# Refining a minibinder against 5-hydroxyisourate hydrolase

The surface that this binder covered on 5-hydroxyisourate hydrolase from Ridgeia piscesae took in an N-terminal helix, several strands with their adjoining loops, and the C-terminal tail. The binder, an 80-residue miniprotein, met it with a sheet of strands, their loops and a helix. All structures and outcomes here were computed, and no affinity was measured.

Target sequence: MANADRLRLLKGHLQTQPTMASGSPLTTHVLDTAQGHPAQNLPITLFRQTAPAQWQQLSSGTTNADGRCPNIISRSEFVNGRYKLTFDTGAYFRQNNQAGFYPYVDVVFEISDPGVHYHVPLLLSPFGYSTYRGS

Starting binder: DNRFYEFLFRARLRGDRYLVEVDIDGDDITVVVAPAENFDDEAEDDDDHVSLVSSNAPEDADFDLDELKAYARDAVRAAR

A model of the two together, with the target as the first chain:
Amino acid sequence: MANADRLRLLKGHLQTQPTMASGSPLTTHVLDTAQGHPAQNLPITLFRQTAPAQWQQLSSGTTNADGRCPNIISRSEFVNGRYKLTFDTGAYFRQNNQAGFYPYVDVVFEISDPGVHYHVPLLLSPFGYSTYRGS
Amino acid sequence: DNRFYEFLFRARLRGDRYLVEVDIDGDDITVVVAPAENFDDEAEDDDDHVSLVSSNAPEDADFDLDELKAYARDAVRAAR
């Protein structure tokens, strides 16, 4: 089956599904690539910049069993600006009795259209990480 | 408005392990393939397969899981 045909089938599901209430405009997903599963109980803090080198904490939570942290910010709070997600990877490694290189990981990003959804995940191992913007 | 769905798969291909995330945001589909050193159920056999780990899609969503698994498998092949 060609990739284009598979993509059409996937997109068809999206077009026929009922309109659902919007979830959080900002989501993340933490995956433990060394253990091959979602990273559970990893503390995450969201900040918005208020001035050079000054950050206002907006929320905090821990990843659930799926490696997600739902409802990290509401649509009414999500405005244009510079944001930072701080992943307490050190706490995660310690609770899993792992030696890790990263005491924490900060991901800083800019929002210029708060009306759309942003996915900012973290692929994490003891000695490497990567992030990307999903749609 | 915009609906965001994600599917996380574990894939085994010729003895190698991968995590595959398929992100669907409106008309945009993004796939990330990340090699994994282990799965936390190390007693599993080595046969090639793809299994769903988690998704935020509703249980009654009209997604064809077999097609998603095939897509994930093809993404792993392309990434190798």

Each variant was built on the reference, meaning the best design up to that point, and compared with it. Residues belong to the binder unless marked as the target's.

## The flanking loops and first strand

In the Phe39 to Tyr variant, the binder's predicted hold on the target was weaker. Phe39, in a loop, had rested against target Gly36, and with tyrosine no reliable placement of the binder emerged. The added hydroxyl may have been hard to accommodate so near the target's backbone. The starting design remained the reference.

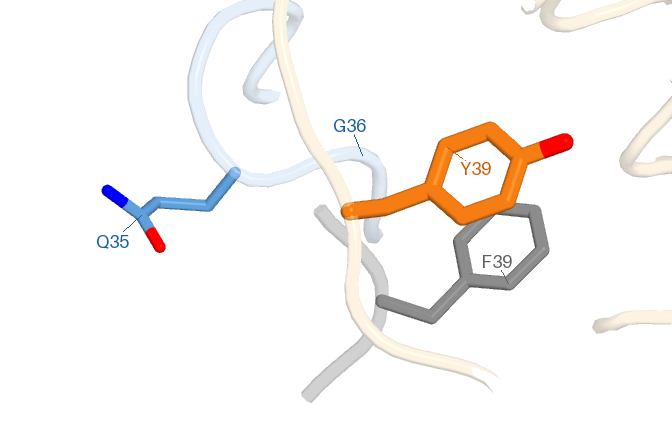
Phe39 to Tyr beside target Gln35 and Gly36, with the old side chain in gray, the new one in orange and target residues in blue. Here and below, any dashes link polar atoms that lie close in one sampled model; a bond that most other predictions lack is treated as absent in the text.

The computed outcome of Asp64 to Glu was no real change in binding. This loop aspartate had only grazed target His13, whereas the longer glutamate lay against it. The closer contact brought no evident benefit, and Asp64 stayed.

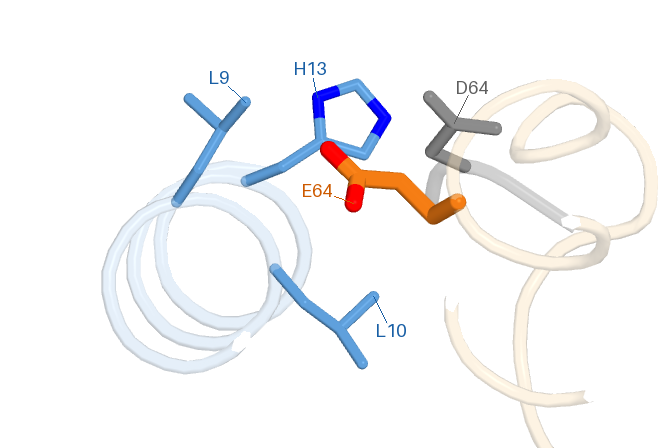
Asp64 to Glu near target Leu9, Leu10 and His13.

Changing Leu8 to Ile, in the first strand, left the modelled binding much as it was. Isoleucine kept leucine's contacts with target His29 and Leu31 but lost target Pro38. Nearby, Glu21 traded its hydrogen bond to target His29 for one to target Tyr132. Either aliphatic shape seemed acceptable, and Leu8 was retained.

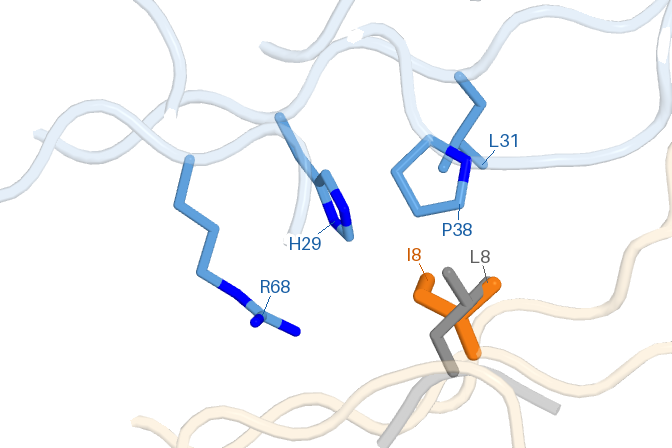
Leu8 to Ile among target His29, Leu31, Pro38 and Arg68.

## The second and third strands

The Val32 to His variant's affinity was estimated to be far higher than that of the reference. Both side chains touched target Tyr132 from the third strand, but a flat, polar imidazole plausibly suited that aromatic neighbour better. Glu21 gained a hydrogen bond to the same tyrosine, while the backbone of Asp62 lost one to target His13. The Glu21 bond had also appeared with Ile8 without benefit, so it was unlikely to be the whole explanation. This variant became the reference.

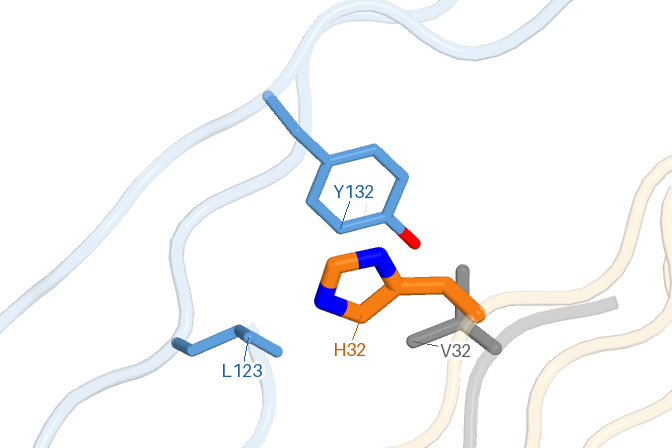
Val32 to His beside target Leu123 and Tyr132.

Predicted binding after Ile29 to Val deteriorated. In the third strand, isoleucine had leaned on Leu7 of the target's helix. Valine touched both that leucine and target Lys11, while Leu19 gained target Leu31 and Ala34 lost target Leu123. These exchanges did not clearly explain the decline, and the change was dropped.

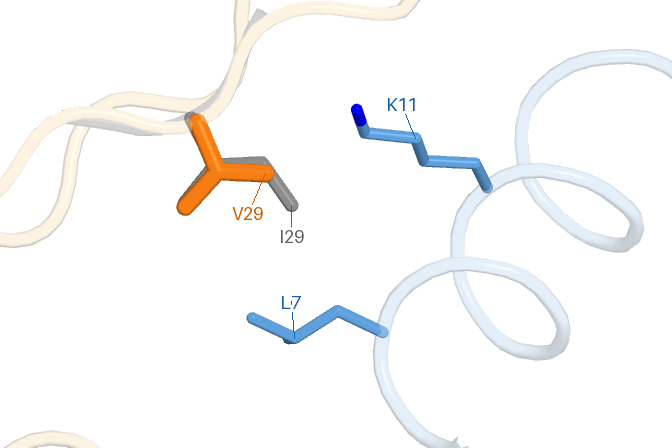
Ile29 to Val near target Leu7 and Lys11.

With Ile29 to Val and Thr30 to Asp together, the modelled hold on the target was much weaker. Valine still met target Leu7. Thr30 had brushed target Ser135, and aspartate made only glancing contact with it and target Gly134. The binder shifted, and Asp40 lost target Gln35. Since valine alone had cost less, aspartate probably added to the loss, perhaps by bringing negative charge near the target's terminal carboxylate. Neither change was kept.

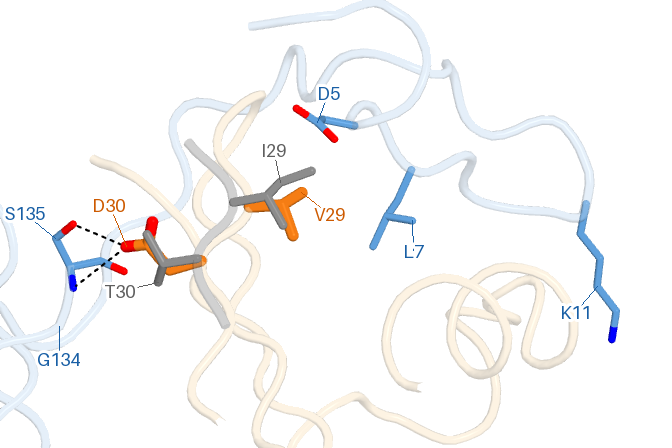
Ile29 to Val and Thr30 to Asp, with target Leu7, Lys11, Gly134 and Ser135.

The predicted outcome of Asp23 to Asn with Asp25 to Tyr, both in the second strand, was a gain in binding. Asp23 had scarcely reached target His119 and Gly134, whereas asparagine settled against that glycine and hydrogen-bonded to target Tyr132. Asp25 had touched only target Ser135. Tyrosine also covered target Val116 and His117 and bonded to the histidine's backbone.

The binder moved, Thr30 gained a hydrogen bond to the backbone of target Gly134, and His32 reached target Leu123. Removing negative charge near the target's C-terminus and adding a broad ring could both have helped, but their shares could not be separated. The pair entered the reference.

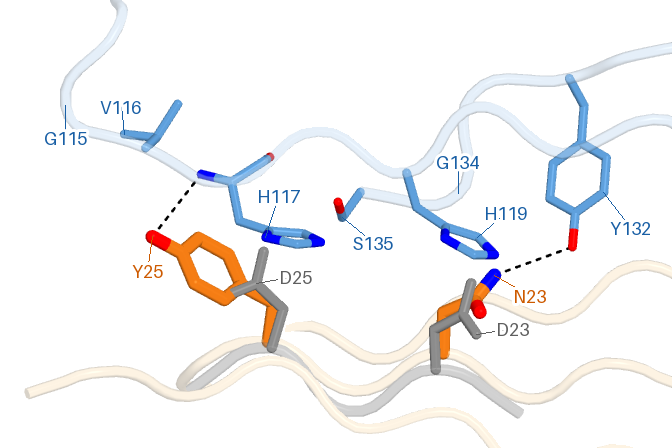
Asp23 to Asn and Asp25 to Tyr, with target Val116, His117, Tyr132, Gly134 and Ser135.

## Across the sheet and its flanks

Changing Leu19 to Thr and His32 to Ile was predicted to make the binder bind far worse. Leu19, in the second strand, had lain against target Thr33 and Gly36, and His32 against target Leu123 and Tyr132. The variant had no dependable bound structure and was discarded. Isoleucine's resemblance to the original valine made it a suspect, but the smaller, polar threonine could also have been responsible.

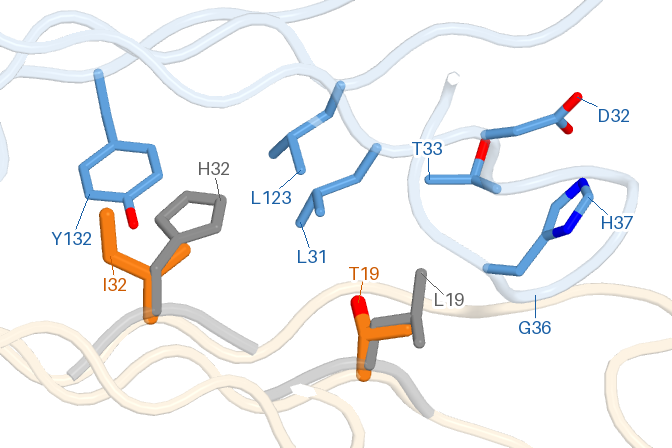
Leu19 to Thr and His32 to Ile, laid onto the earlier design's pose, with target Thr33, Gly36, Leu123 and Tyr132.

For Ser54 to Tyr with Tyr71 to Asp, the estimated affinity was far below that of the reference. Ser54, in the fourth strand, had touched target Asp66 and hydrogen-bonded to target Arg68, while Tyr71, in the helix, had rested on target Arg6. No trustworthy complex was obtained. Crowding at the serine's site or loss of the helix's aromatic surface might have explained it, and both changes were rejected.

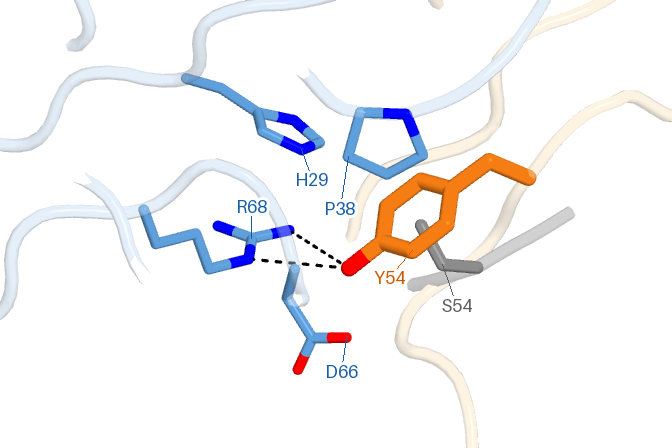
Ser54 to Tyr near target His29, Pro38, Asp66 and Arg68.

Computed binding after Arg10 to Ser and Asp27 to Tyr deteriorated sharply. Arg10 had reached from the first strand to hydrogen-bond with the backbone of target Gly36, a distance serine was unlikely to span. Asp27, in a loop, had just skimmed target Leu7. The variant's position was too uncertain to show which change mattered, and neither was adopted.

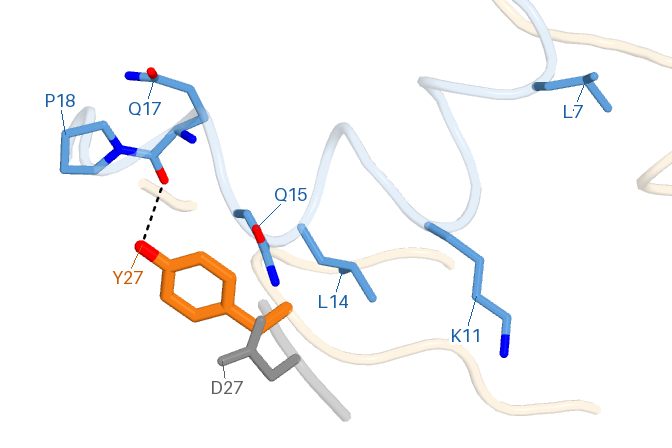
Asp27 to Tyr near target Leu7, Lys11 and Leu14.

In the variant combining Glu6 to Gly and Leu19 to Tyr, the predicted hold was much weaker. Glu6 had made a hydrogen bond to target His29 and a salt bridge with target Arg68. Glycine could supply neither and tends to destabilize strands, while tyrosine may have overfilled leucine's place by target Thr33 and Gly36. With no credible pose to distinguish these possibilities, the reference stood.

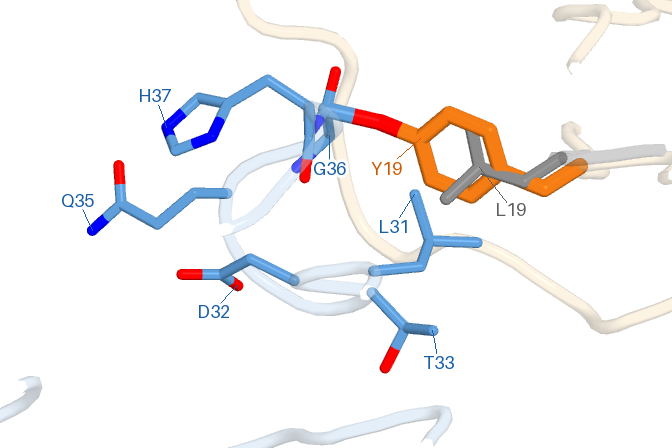
Leu19 to Tyr among target Leu31, Thr33, Gly36 and His37.

## The connecting loops

The modelled outcome of Asn38 to Ser was essentially unchanged binding. Both loop residues formed backbone-to-backbone hydrogen bonds with target Ala34 and Gly36, and serine added a side-chain bond to the alanine's backbone. The main chain appeared to do the work here, and Asn38 stayed.

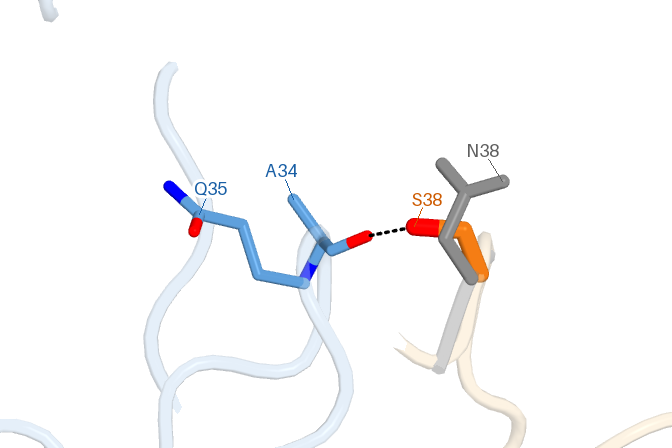
Asn38 to Ser beside target Ala34 and Gln35.

Changing Gly26 to Val made the binder bind far worse in the prediction. The glycine's backbone had hydrogen-bonded to target Lys11, whereas valine merely grazed target Leu14. Ile24 and Phe63 gained contacts with the target's helix, but Phe4 lost target His119 and Ser135, and Asn23 lost target Gly134. Glycine can adopt turn geometries that valine resists, so a distorted loop may have disturbed its neighbours. Gly26 was retained.

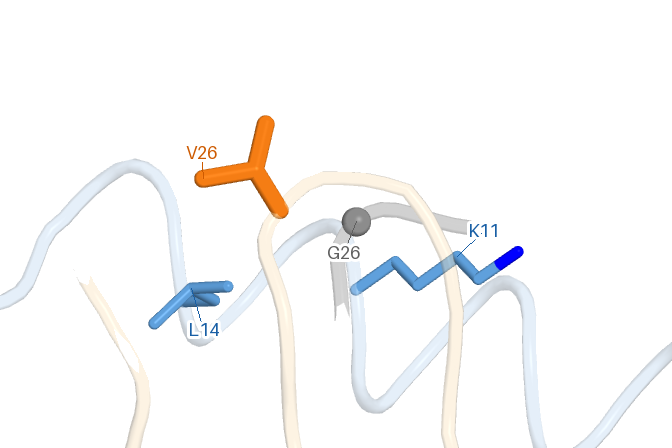
Gly26 to Val near target Lys11 and Leu14.

With His32 to Tyr and Asn38 to Arg, the estimated affinity was close to that of the reference. Tyrosine preserved the contacts with target Leu123 and Tyr132 and added a hydrogen bond to target Ser130. Arginine kept the loop's backbone bonds and touched target Gln35, although elsewhere Glu6 lost its bond to target His29. The result fitted a preference for a polar ring at position 32, though the changes might have offset each other. Neither was carried forward.

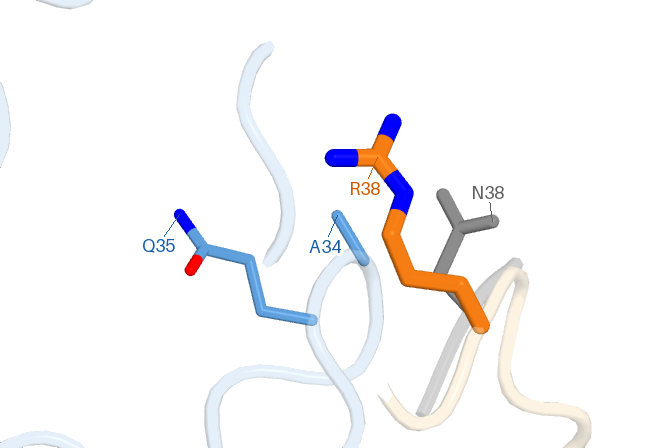
Asn38 to Arg beside target Ala34 and Gln35.

Predicted binding after Glu37 to Met and Asn56 to Asp improved. Methionine, like glutamate, bonded through its backbone to target Thr33 and lay against target Ala34. Aspartate, like asparagine, touched target Arg68. Elsewhere, Leu19 gained target Leu31, Asp40 moved from target His37 to Gln35, and Asp64 lost a backbone bond to target Leu10.

The contacts offered no clear cause. A nonpolar side chain by the alanine and a negative one by the arginine were both plausible advantages, but neither was tested alone. This variant became the reference.

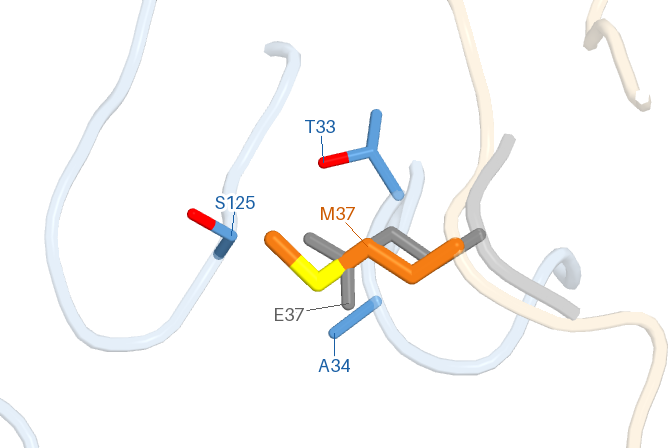
Glu37 to Met near target Thr33, Ala34 and Ser125.

## The faces toward the target's helix and tail

In the Asp62 to Ser and Glu67 to Ala variant, the computed hold on the target was about the same. The loop serine sat more closely against target His13 than aspartate had, and alanine, in the binder's helix, preserved glutamate's contact with target Leu10. Neither charge seemed essential, and the reference was kept.

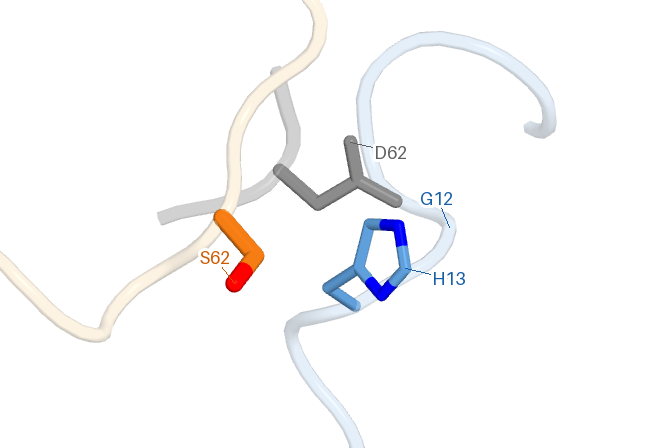
Asp62 to Ser beside target Gly12 and His13.

The predicted outcome of Phe4 to Leu was a large loss of binding. From the first strand, phenylalanine had spanned target His117, His119 and Ser135, and with leucine the binder could not be placed reliably. Hydrophobicity alone seemed insufficient where a flat ring had met the histidines, so Phe4 stayed.

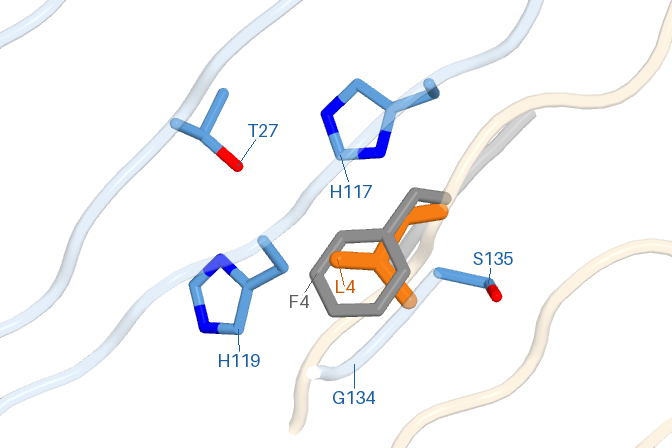
Phe4 to Leu among target His117, His119 and Ser135.

Changing Ile29 to Val in the current reference made no appreciable difference to modelled binding. Isoleucine now touched target Leu7 and Leu10, and valine kept only Leu7. The same change had been unfavorable earlier, suggesting that its cost depended on the surrounding interface. Ile29 was retained.

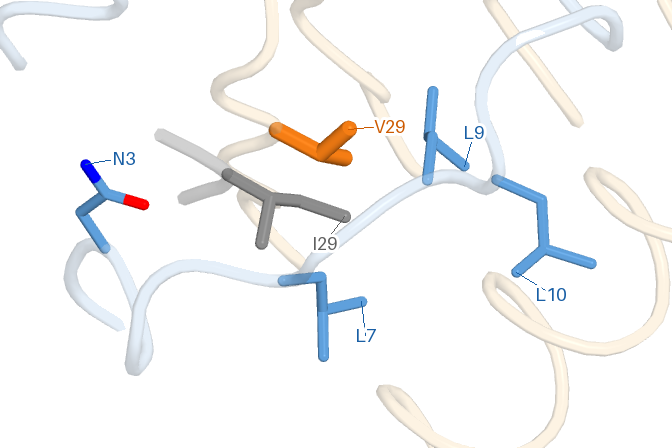
Ile29 to Val near target Leu7 and Leu10.

For Asn2 to Leu with His32 to Val, the estimated affinity was lower than that of the reference. Asn2, in the opening loop, had no consistent partner, and leucine only brushed target Thr19. Valine still touched target Tyr132, but Glu21 lost its packing against that tyrosine and target Leu31, and Thr30 lost its bond to target Gly134. The earlier comparison of valine with histidine made position 32 the likelier cause. Both changes were dropped.

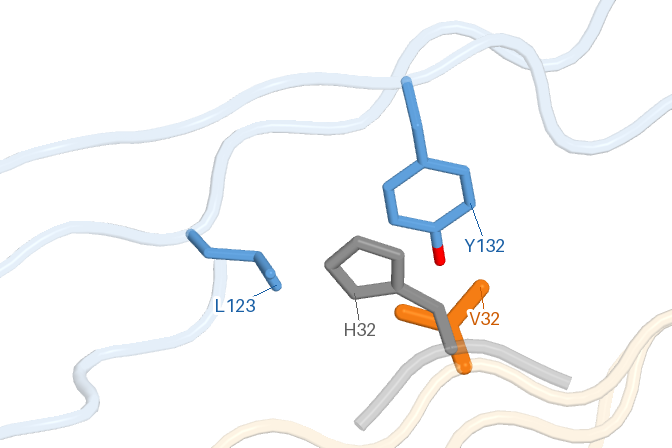
His32 to Val beside target Leu123 and Tyr132.

## The assembled interface

The best design carried Asp23 to Asn, Asp25 to Tyr, Val32 to His, Glu37 to Met and Asn56 to Asp. Its interface was modelled with confidence, and its predicted binding was far better than that of the starting design.

Final binder: DNRFYEFLFRARLRGDRYLVEVNIYGDDITVHVAPAMNFDDEAEDDDDHVSLVSSDAPEDADFDLDELKAYARDAVRAAR

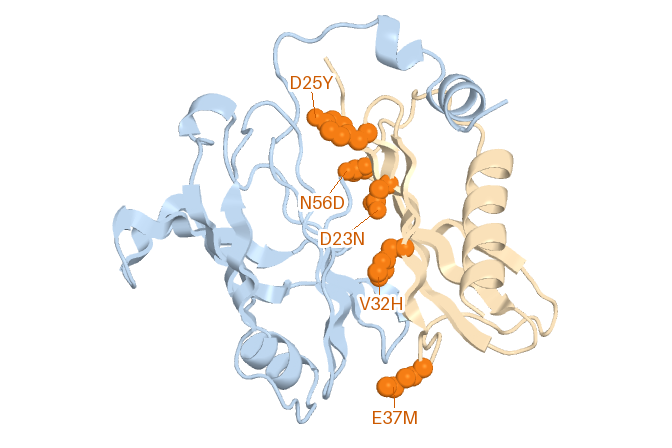
The whole final complex, with the target in pale blue, the binder in pale orange and the side chains that differ from the start as orange spheres.

The predictions favored rings against the target's C-terminal region: Phe4 by target His117 and His119, and a polar ring such as His32 by target Tyr132. As a pair, neutral Asn23 and aromatic Tyr25 suited this region better than aspartates. Glycine was favored at position 26, and Ile29 was the safer choice against the target's helix.

Along target Thr33 to Gly36, the favored design used backbone hydrogen bonds, flanked by nonpolar Leu19 and Phe39. Position 38 appeared to accept varied side chains, and Met37 was favored jointly with Asp56, which joined Glu6 and Ser54 around target Arg68. The support for keeping Glu6, Arg10, Leu19, Ser54 and Tyr71 was less direct, since they were replaced only in paired changes.

The predictions argued against leucine at position 4, valine at 26 or 32, tyrosine at 39 and, probably, added negative charge beside the target's tail.